Engineer: The binder, a 78-residue minibinder, covers a face of peptide deformylase from Hyphomicrobiales built from a helical stretch and nearby loops. The target sequence shown may be only one domain of the protein.

Target: MPIKPLIILPDPILRQVSKPVERVDAPLRKLADDMLATMYDAPGIGLAAIQIGEPLRMLVIDLAKEDETPAPHVFINPEILESAEARSVYEEGCLSIPDYYAEVERPASVRVKYLDRDGKLQEMEAEGLMATCLQHEIDHLNGVLFIDHISKLKRDMVVKKFKKLAKDKAPGKLVG

Starting binder: QSLLGRVYDTAWARLQEQTTNQALLAAVRTRLQALVAQMRSEGIESPANFESEEDMVDFLISEMEEFAEEWFAEQAAQ

Predicted complex (target, then binder):
């Protein structure tokens, strides 16, 4: 399966709102497989389609640890139906913001409806790490990054760092 | 002397070298002090994923250069 290039901050595509999937078909399932392969290679536990340049409302999650049997989930057109009043804090990271982690507070559980890989309507009551991962990945579909949930000062520092890194890596430097 | 104290001193010294406009420097100093106070209140001693103390200085200078642009635009609008 081809590994897809990850879109990295500050690329403005990360702020784009993804479009609903109209049909769950073979090309879409292939894209889901490519997303899972990309996520595993990075490595990560979640990936939204926009992070590989596909502005579609699809995300993948696998919380299995390295020594556990893979347990991939595909969520198509996911919608949060309810969020708990109880809150929890997790240290979050993002494949599109490499090597940066911060504590983020979110609802401790969510109820989500979605289409699975086979196009079947499903509903999940998610808690713990799954709840956090779902909310994180759904945010991506709405152009929201986890740094939008920390203080404005900390977010601004991260964005400026990544703008500088993108400039320093730009092609056109001298050749050796 | 604290990390934020050194970072402030370095940033302020460099900003003073950029201009002799005293009204601007007074406004910049006030905004810089507020920004450093905010960093202190948020416990930013060694920001995660920053490479060095110089990265913090660069951040402060960049923020003050943006503030200066806004300050001049506001002066021109009056």
């Amino acid at each position: 399966m081809p590994i897809k290039p990850l879109i990295i901050l500050p690329d403005p595509i990360l702020r784009q709102v993804s479009k609903p999937v109209e049909r769950v078909d073979a090309p879409l399932r292939k894209l889901a497989d490519d997303m899972l392969a990309t996520m595993y290679d990075a490595p990560g536990i979640g990936l939204a389609a926009i992070q590989i340049g596909e502005p579609l409302r699809m995300l993948v999650i696998d919380l299995a640890k390295e020594d556990e049997t893979p347990a991939p989930h595909v969520f198509i057109n996911p919608e949060i139906l309810e969020s708990a009043e109880a809150r929890s804090v997790y240290e979050e990271g993002c494949l599109s913001i490499p090597d940066y982690y911060a504590e983020v507070e979110r609802p401790a559980s969510v109820r989500v409806k979605y289409l699975d890989r086979d196009g079947k309507l499903q509903e999940m009551e998610a808690e713990g790490l799954m709840a956090t991962c779902l909310q994180h990945e759904i945010d991506h579909l709405n152009g929201v990054l986890f740094i939008d949930h920390i203080s404005k000062l900390k977010r601004d520092m991260v964005v400026k760092k990544f703008k500088k890194l993108a400039k320093d890596k730009a092609p056109g430097k001298l050749v050796g | 002397q604290s990390l934020l104290g050194r970072v402030y001193d370095t940033a302020w010294a460099r900003l003073q070298e950029q201009t002799t406009n005293q009204a601007l420097l007074a406004a910049v100093r006030t905004r810089l002090q507020a920004l450093v106070a905010q960093m202190r209140s948020e416990g930013i001693e060694s920001p995660a994923n920053f490479e060095s103390e110089e990265d913090m200085v660069d951040f402060l200078i960049s923020e003050m250069e943006e503030f200066a642009e806004e300050w001049f635009a506001e002066q021109a609008a009056q």

What does that surface offer a binder?

Analyst: It mixes grease with positive charge. The target's Leu153, Met157, Val158 and Phe162 are nonpolar, while Lys154, Lys160, Lys161 and Lys164 carry positive charge. Loops add Ser151, Asp99 and Tyr100. In the starting model, binder helix 2 places Gln38, Met39 and Glu42 at Leu153, and Glu42 also hydrogen-bonds to Ser151. The following loop brings Ile44, Asn49 and Phe50 to the surface. Helix 3 sets Phe59 against Leu153, Met157 and Lys160, with Asp58, Ser62, Glu63 and Glu66 meeting lysines. Every structure and every effect on binding discussed here is computed, by a structure prediction model that judges the interface; none is measured.

Engineer: Start on helix 3 of the binder. True or false: Ile61Glu is predicted to make it a weaker binder of the target.

Analyst: False; it is predicted to become a stronger binder, so this variant becomes the parent. The contacts don't explain the gain. Neither Ile61 nor Glu61 holds a steady contact with the target, and Glu63 even loses its packing on the target's Lys160. One possible reason is that another negative charge suits a surface so rich in lysine.

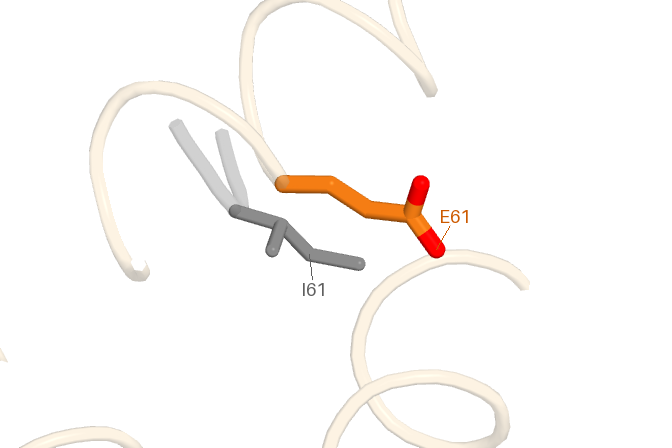
Close-up of Ile61Glu, with the old side chain in gray and the new one in orange; target residues would be blue, but none is close enough to be drawn. Here and below, any dashes link polar atoms that lie close in one sampled model; the text goes by what most predictions agree on, which may be fewer bonds.

Engineer: Now helix 2. If Glu42Gln were the only difference from the parent, would predicted binding remain the same?

Analyst: No, it would decrease, so the parent stays. Yet the modelled contacts look alike: Gln42, like Glu42, hydrogen-bonds to the target's Ser151 and packs on Leu153. What the replacement removes is the negative charge. With the target's Lys154 close by, that loss is a plausible reason for the weaker prediction.

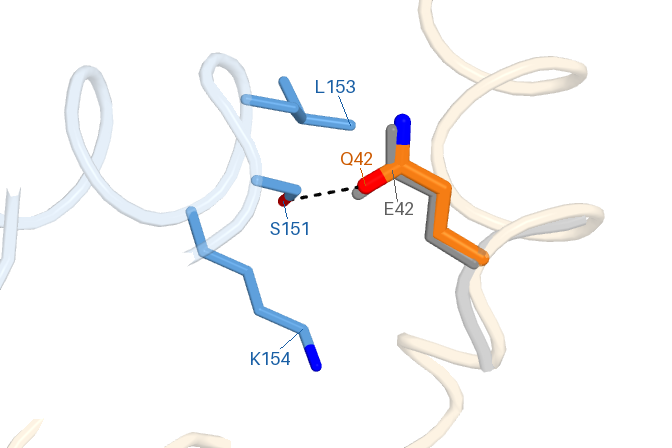
Close-up of Glu42Gln, with the target's Ser151, Leu153 and Lys154.

Engineer: Evaluate how Glu66Arg, on helix 3, affects this binder compared with the parent.

Analyst: It probably underperforms the parent, which is kept. Glu66 forms a salt bridge with the target's Lys160; Arg66 makes no steady contact. Arginine and lysine are both positive, so the replacement likely turns an attraction into a repulsion. Asn49 of the binder also loses its packing on the target's Tyr101, which may contribute.

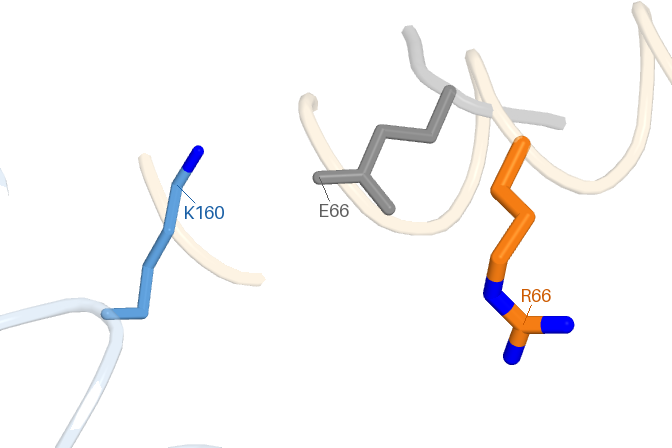
Close-up of Glu66Arg, with the target's Lys160.

Engineer: Back to position 42. How would you characterise the predicted impact of Glu42Ala on the bound state?

Analyst: The bound state is strongly destabilised, by prediction, and the parent stands. The model no longer places the binder with confidence, so any contacts of Ala42 can't be read. In the parent, Glu42 offers both a hydrogen bond to the target's Ser151 and packing on Leu153. Alanine's small, nonpolar side chain can't supply that hydrogen bond, which probably accounts for part of the loss.

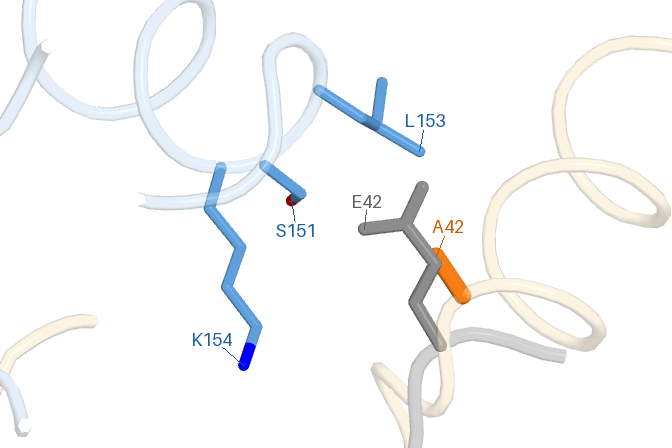
Close-up of Glu42Ala, with the target's Ser151, Leu153 and Lys154.

Engineer: True or false: Phe59Leu, on helix 3, is predicted to make the binder a weaker binder of the target.

Analyst: True; it is predicted to become much weaker, and the parent is unchanged. Phe59 packs on four target residues: Leu153, Asp156, Met157 and Lys160. With Leu59 the binder again has no reliable placement, so there are no new contacts to compare. Leucine is still nonpolar but smaller and not aromatic, which suggests that the bulk of the ring matters here.

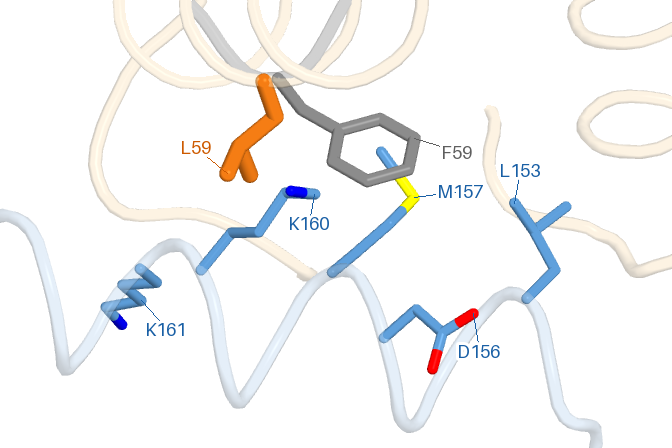
Close-up of Phe59Leu, with the target's Leu153, Asp156, Met157, Lys160 and Lys161.

Engineer: If Met56Leu, near the start of helix 3, were the only difference from the parent, would predicted binding remain the same?

Analyst: No, it would increase, and this variant is the new parent. The cause is unclear. Both Met56 and Leu56 only graze the target's Met157. Elsewhere, the backbone of Phe50 gains a hydrogen bond to the target's Lys161 and Ser62 packs on Lys160, while Met39 loses Met157 and Asn49 loses Tyr101. Those shifts are mixed, and can't be pinned on the new side chain itself.

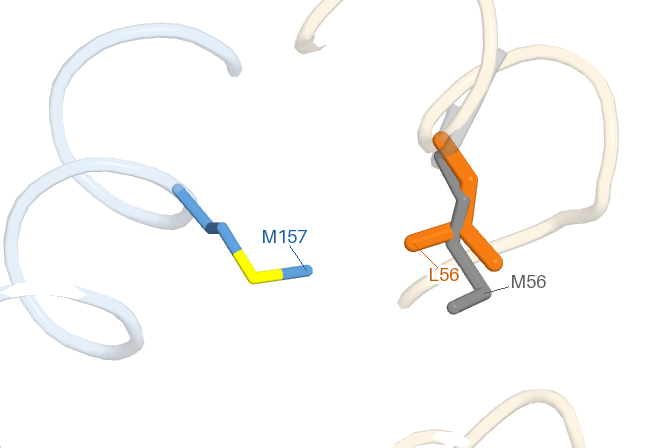
Close-up of Met56Leu, with the target's Met157.

Engineer: Evaluate how Ser46Gly, in the loop between helices 2 and 3, affects this binder compared with the parent.

Analyst: It probably matches the parent, which is retained. Neither Ser46 nor Gly46 has a steady contact with the target. Removing a small polar side chain that touches nothing there would be expected to change little.

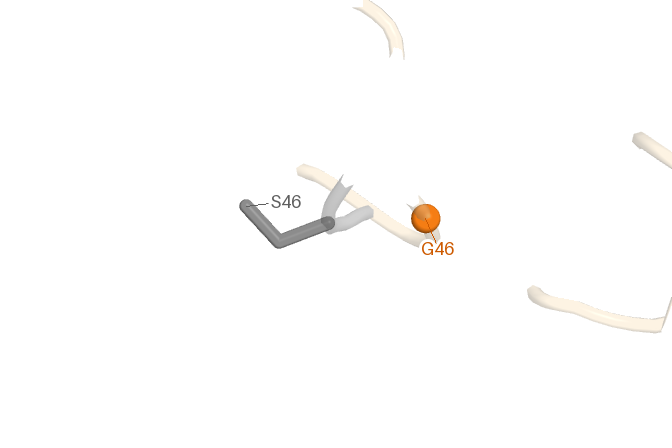
Close-up of Ser46Gly, with the old binder laid onto the new pose; no target residue is close enough to be drawn.

Engineer: How would you characterise the predicted impact of Glu42Leu on the bound state?

Analyst: The bound state is strongly destabilised in the prediction, so the parent remains. Leu42 packs on the target's Ser151 and Leu153, and the binder's Leu35 gains packing on Leu153 too. What goes is the hydrogen bond from Glu42 to Ser151, along with the negative charge. More greasy contact apparently doesn't make up for losing those polar features.

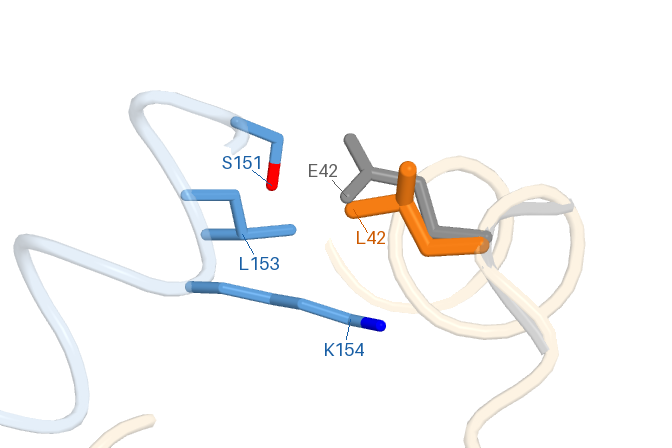
Close-up of Glu42Leu, with the target's Ser151, Leu153 and Lys154.

Engineer: Next, the loop before helix 3. True or false: Glu51Phe is predicted to make the binder a weaker binder of the target.

Analyst: False; it is predicted to become a much stronger binder, and it takes over as the parent. Glu51 only skims the target's Met157, Val158 and Lys161. Phe51 packs on all three and on Tyr100 as well. Its neighbour Phe50 gains packing on Asp99 but gives up Val158. A large aromatic side chain probably suits this mostly nonpolar spot, where the glutamate made little use of its charge.

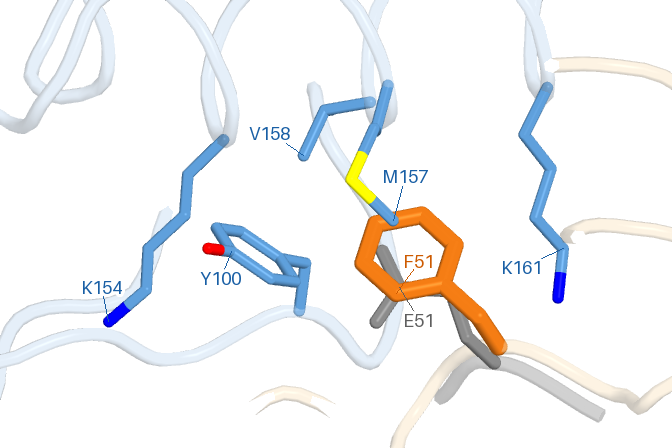
Close-up of Glu51Phe, with the target's Tyr100, Lys154, Met157, Val158 and Lys161.

Engineer: If Pro47Met, in the same loop, were the only difference from the parent, would predicted binding remain the same?

Analyst: Yes, it would remain about the same, so the parent is kept. Pro47 has no steady contact, whereas Met47 packs on the target's Tyr100 and Lys154. The added contacts bring no predicted benefit, and the model doesn't show what offsets them. Touching more of the target is not enough by itself.

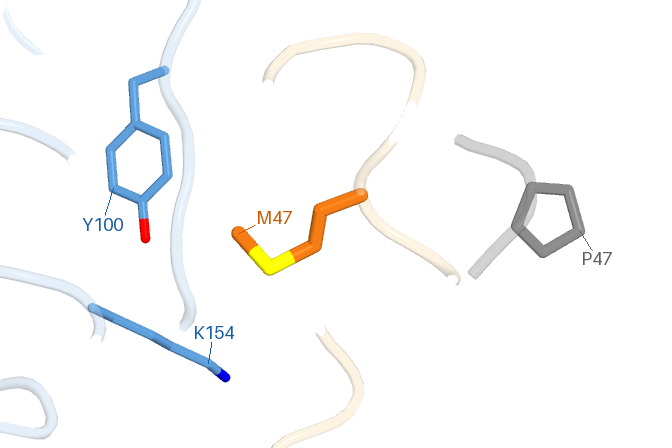
Close-up of Pro47Met, with the old binder laid onto the new pose and the target's Tyr100 and Lys154.

Engineer: Evaluate how Ser62Asp, on helix 3, affects this binder compared with the parent.

Analyst: It probably matches the parent, which stays in place. Ser62 hydrogen-bonds to the target's Lys160 and packs on it. Asp62 drops both contacts and forms a salt bridge with Lys164 instead. One lysine partner is traded for another, and the gain and loss seem to cancel.

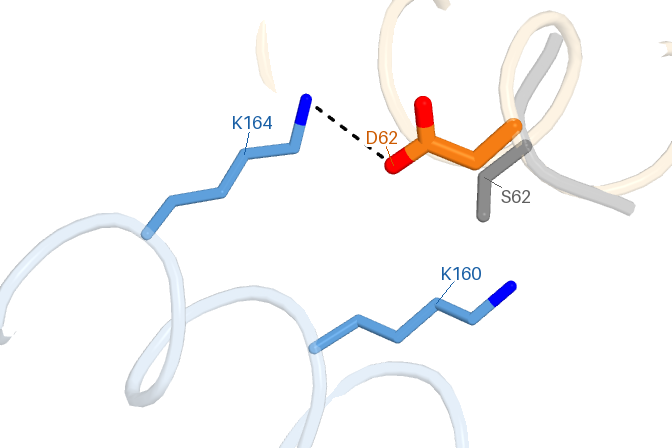
Close-up of Ser62Asp, with the target's Lys160 and Lys164.

Engineer: Position 59 again. How would you characterise the predicted impact of Phe59Ser on the bound state?

Analyst: The bound state is destabilised, according to the prediction, and the parent holds. Phe59 packs on the target's Leu153, Asp156, Met157 and Lys160; Ser59 keeps only Met157. The damage spreads: Glu42 loses Leu153, Phe51 loses Lys161, and Glu63 swaps its salt bridge with Lys160 for a spot near the like-charged Asp156. Serine is small and polar, so it probably can't fill the space left by the ring.

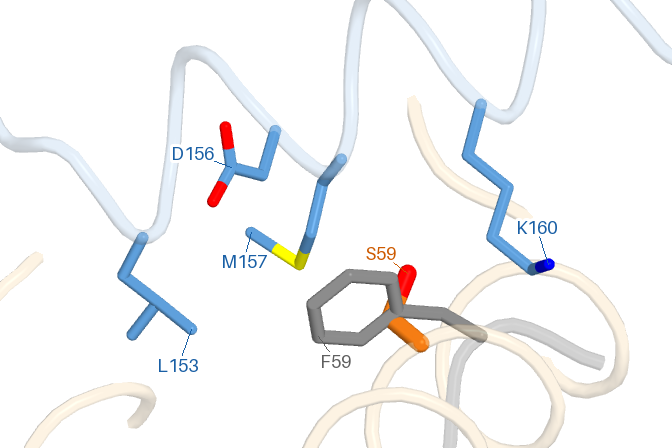
Close-up of Phe59Ser, with the target's Leu153, Asp156, Met157 and Lys160.

Engineer: True or false: Leu56Asp is predicted to make the binder a weaker binder of the target.

Analyst: True; it is predicted to become weaker, and the parent stays. Asp56, like Leu56, makes only marginal contact with the target's Met157, and Ile44 even gains packing on Leu153. The contacts therefore don't account for the drop. A charged side chain next to a nonpolar methionine is a likely poor match, but that is only an inference.

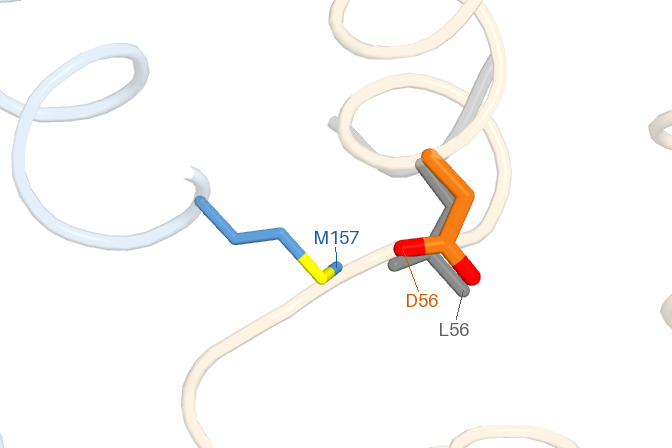
Close-up of Leu56Asp, with the target's Met157.

Engineer: If Glu63Asp, on helix 3, were the only difference from the parent, would predicted binding remain the same?

Analyst: Yes, it would stay about the same, and the parent is not replaced. Glu63 forms a salt bridge with the target's Lys160, while Asp63 has no steady contact, perhaps because its side chain is shorter. Met39 also loses its packing on Leu153. That so little changes suggests this salt bridge adds only modestly to the predicted binding.

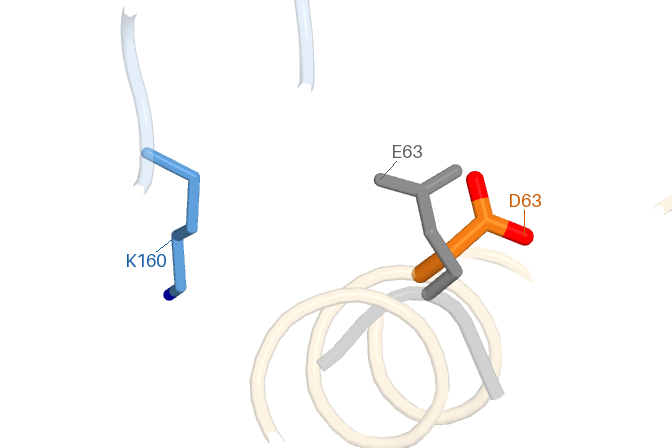
Close-up of Glu63Asp, with the target's Lys160.

Engineer: Evaluate how Asn49Ser, in the loop, affects this binder compared with the parent.

Analyst: It probably matches the parent, which is carried on. Asn49 packs on Tyr100 in the starting model, but in the current parent it has no steady contact, and neither has Ser49. Exchanging one polar side chain for another away from the target gives little reason for a change.

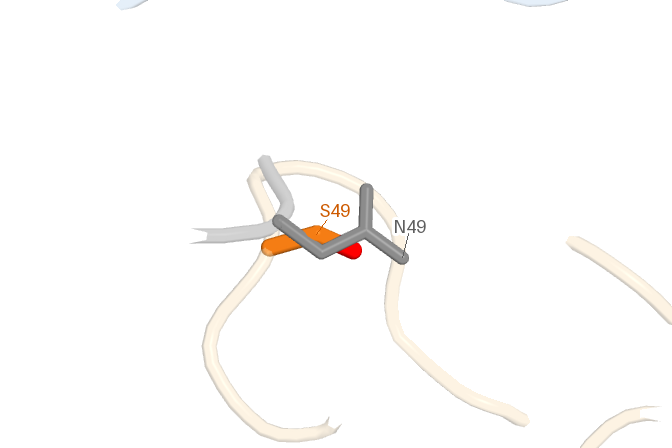
Close-up of Asn49Ser; no target residue is close enough to be drawn.

Engineer: How would you characterise the predicted impact of Met39Asn, on helix 2, on the bound state?

Analyst: The bound state is destabilised, as modelled, so the parent remains. Both Met39 and Asn39 pack on the target's Leu153, so the contact survives in name. Its character differs, though: methionine is nonpolar like Leu153, while asparagine is polar and probably a poorer partner.

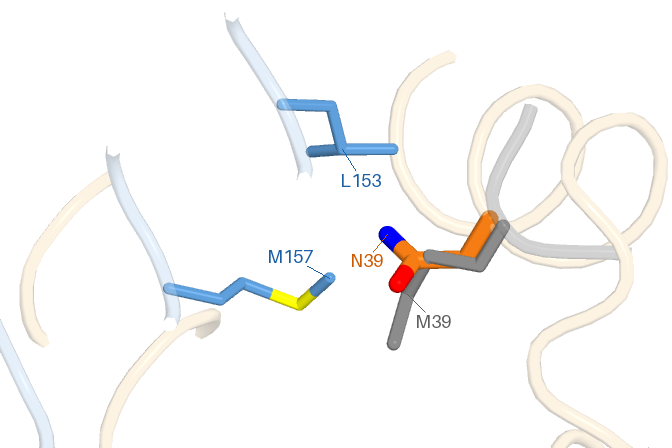
Close-up of Met39Asn, with the target's Leu153 and Met157.

Engineer: True or false: Glu42Pro is predicted to make the binder a weaker binder of the target.

Analyst: True; it is predicted to become much weaker, and the parent is kept. In this parent, Glu42 hydrogen-bonds to the target's Ser151, packs on Leu153, and makes a backbone hydrogen bond to Lys154. Pro42 keeps none of these, and Gln38 loses Leu153 as well. Proline also fits poorly within a helix, so the harm may go beyond the lost side chain.

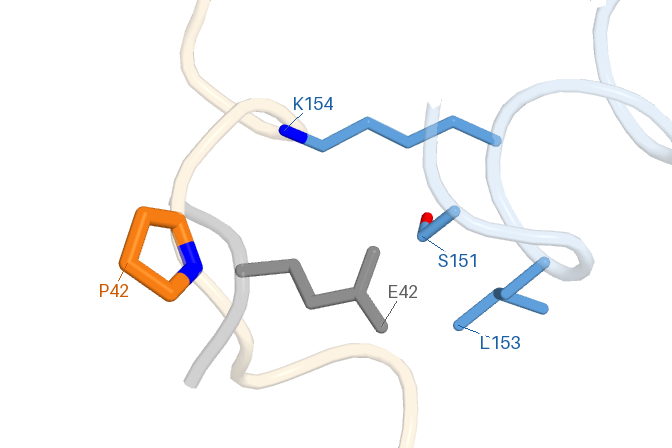
Close-up of Glu42Pro, with the target's Ser151, Leu153 and Lys154.

Engineer: Glu42Leu was tried before Phe51 was in place. If it were the only difference from the present parent, would predicted binding remain the same?

Analyst: No, it would decrease, though the drop is less severe than in the earlier background. The parent stays. Leu42 packs on the target's Ser151, Leu153 and Lys154, and Leu35 again gains Leu153. The hydrogen bonds of Glu42 to Ser151 and Lys154 are gone, and so is its charge. As before, extra packing doesn't appear to compensate.

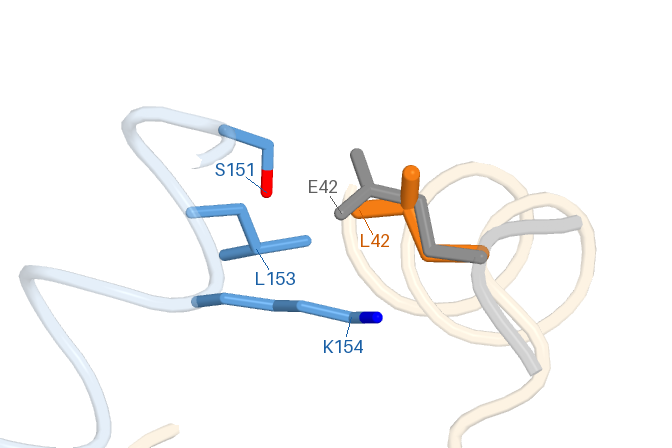
Close-up of Glu42Leu in the later parent, with the target's Ser151, Leu153 and Lys154.

Engineer: Which design is the overall best, then?

Analyst: The present parent, which carries Ile61Glu, Met56Leu and Glu51Phe. It is predicted to bind far more strongly than the starting design, with a confidently modelled interface.

Final binder: QSLLGRVYDTAWARLQEQTTNQALLAAVRTRLQALVAQMRSEGIESPANFFSEEDLVDFLESEMEEFAEEWFAEQAAQ

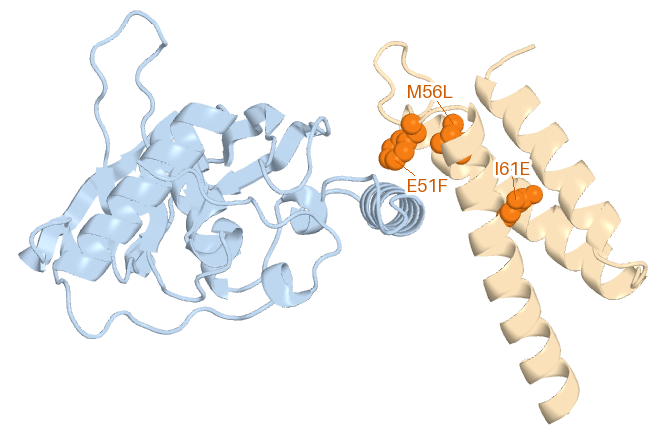
The whole final complex, with the target in pale blue, the binder in pale orange, and the side chains that differ from the start as orange spheres.

Engineer: What does this target want from a binder?

Analyst: The predictions favor large aromatic side chains over the nonpolar patch. Phe59 is central, spanning the target's Leu153, Asp156, Met157 and Lys160, and both leucine and serine weaken the predicted binding there. Phe51 adds the largest single gain, reaching Tyr100, Met157, Val158 and Lys161.

At position 42 they favor glutamate, which combines a hydrogen bond to Ser151, packing on Leu153 and a negative charge near Lys154. Glutamine, alanine, leucine and proline all do worse, with glutamine showing that keeping the contacts without the charge falls short. Position 39 favors nonpolar methionine over asparagine against Leu153.

Around the lysines, negative charge is generally favored, but not every site matters equally. Arginine at position 66 is best avoided, since it faces Lys160. Glu63 tolerates shortening to aspartate, and Ser62 and Asp62 perform alike. Glu61 helps without a steady contact, so its benefit is less well understood. Position 56 prefers leucine to methionine or aspartate, again for reasons the contacts leave open.

Positions 46, 47 and 49 in the loop look permissive for the replacements tried. The broader caution is to avoid counting contacts as gains in themselves: Met47 and Leu42 both add packing, yet neither improves the predicted binding.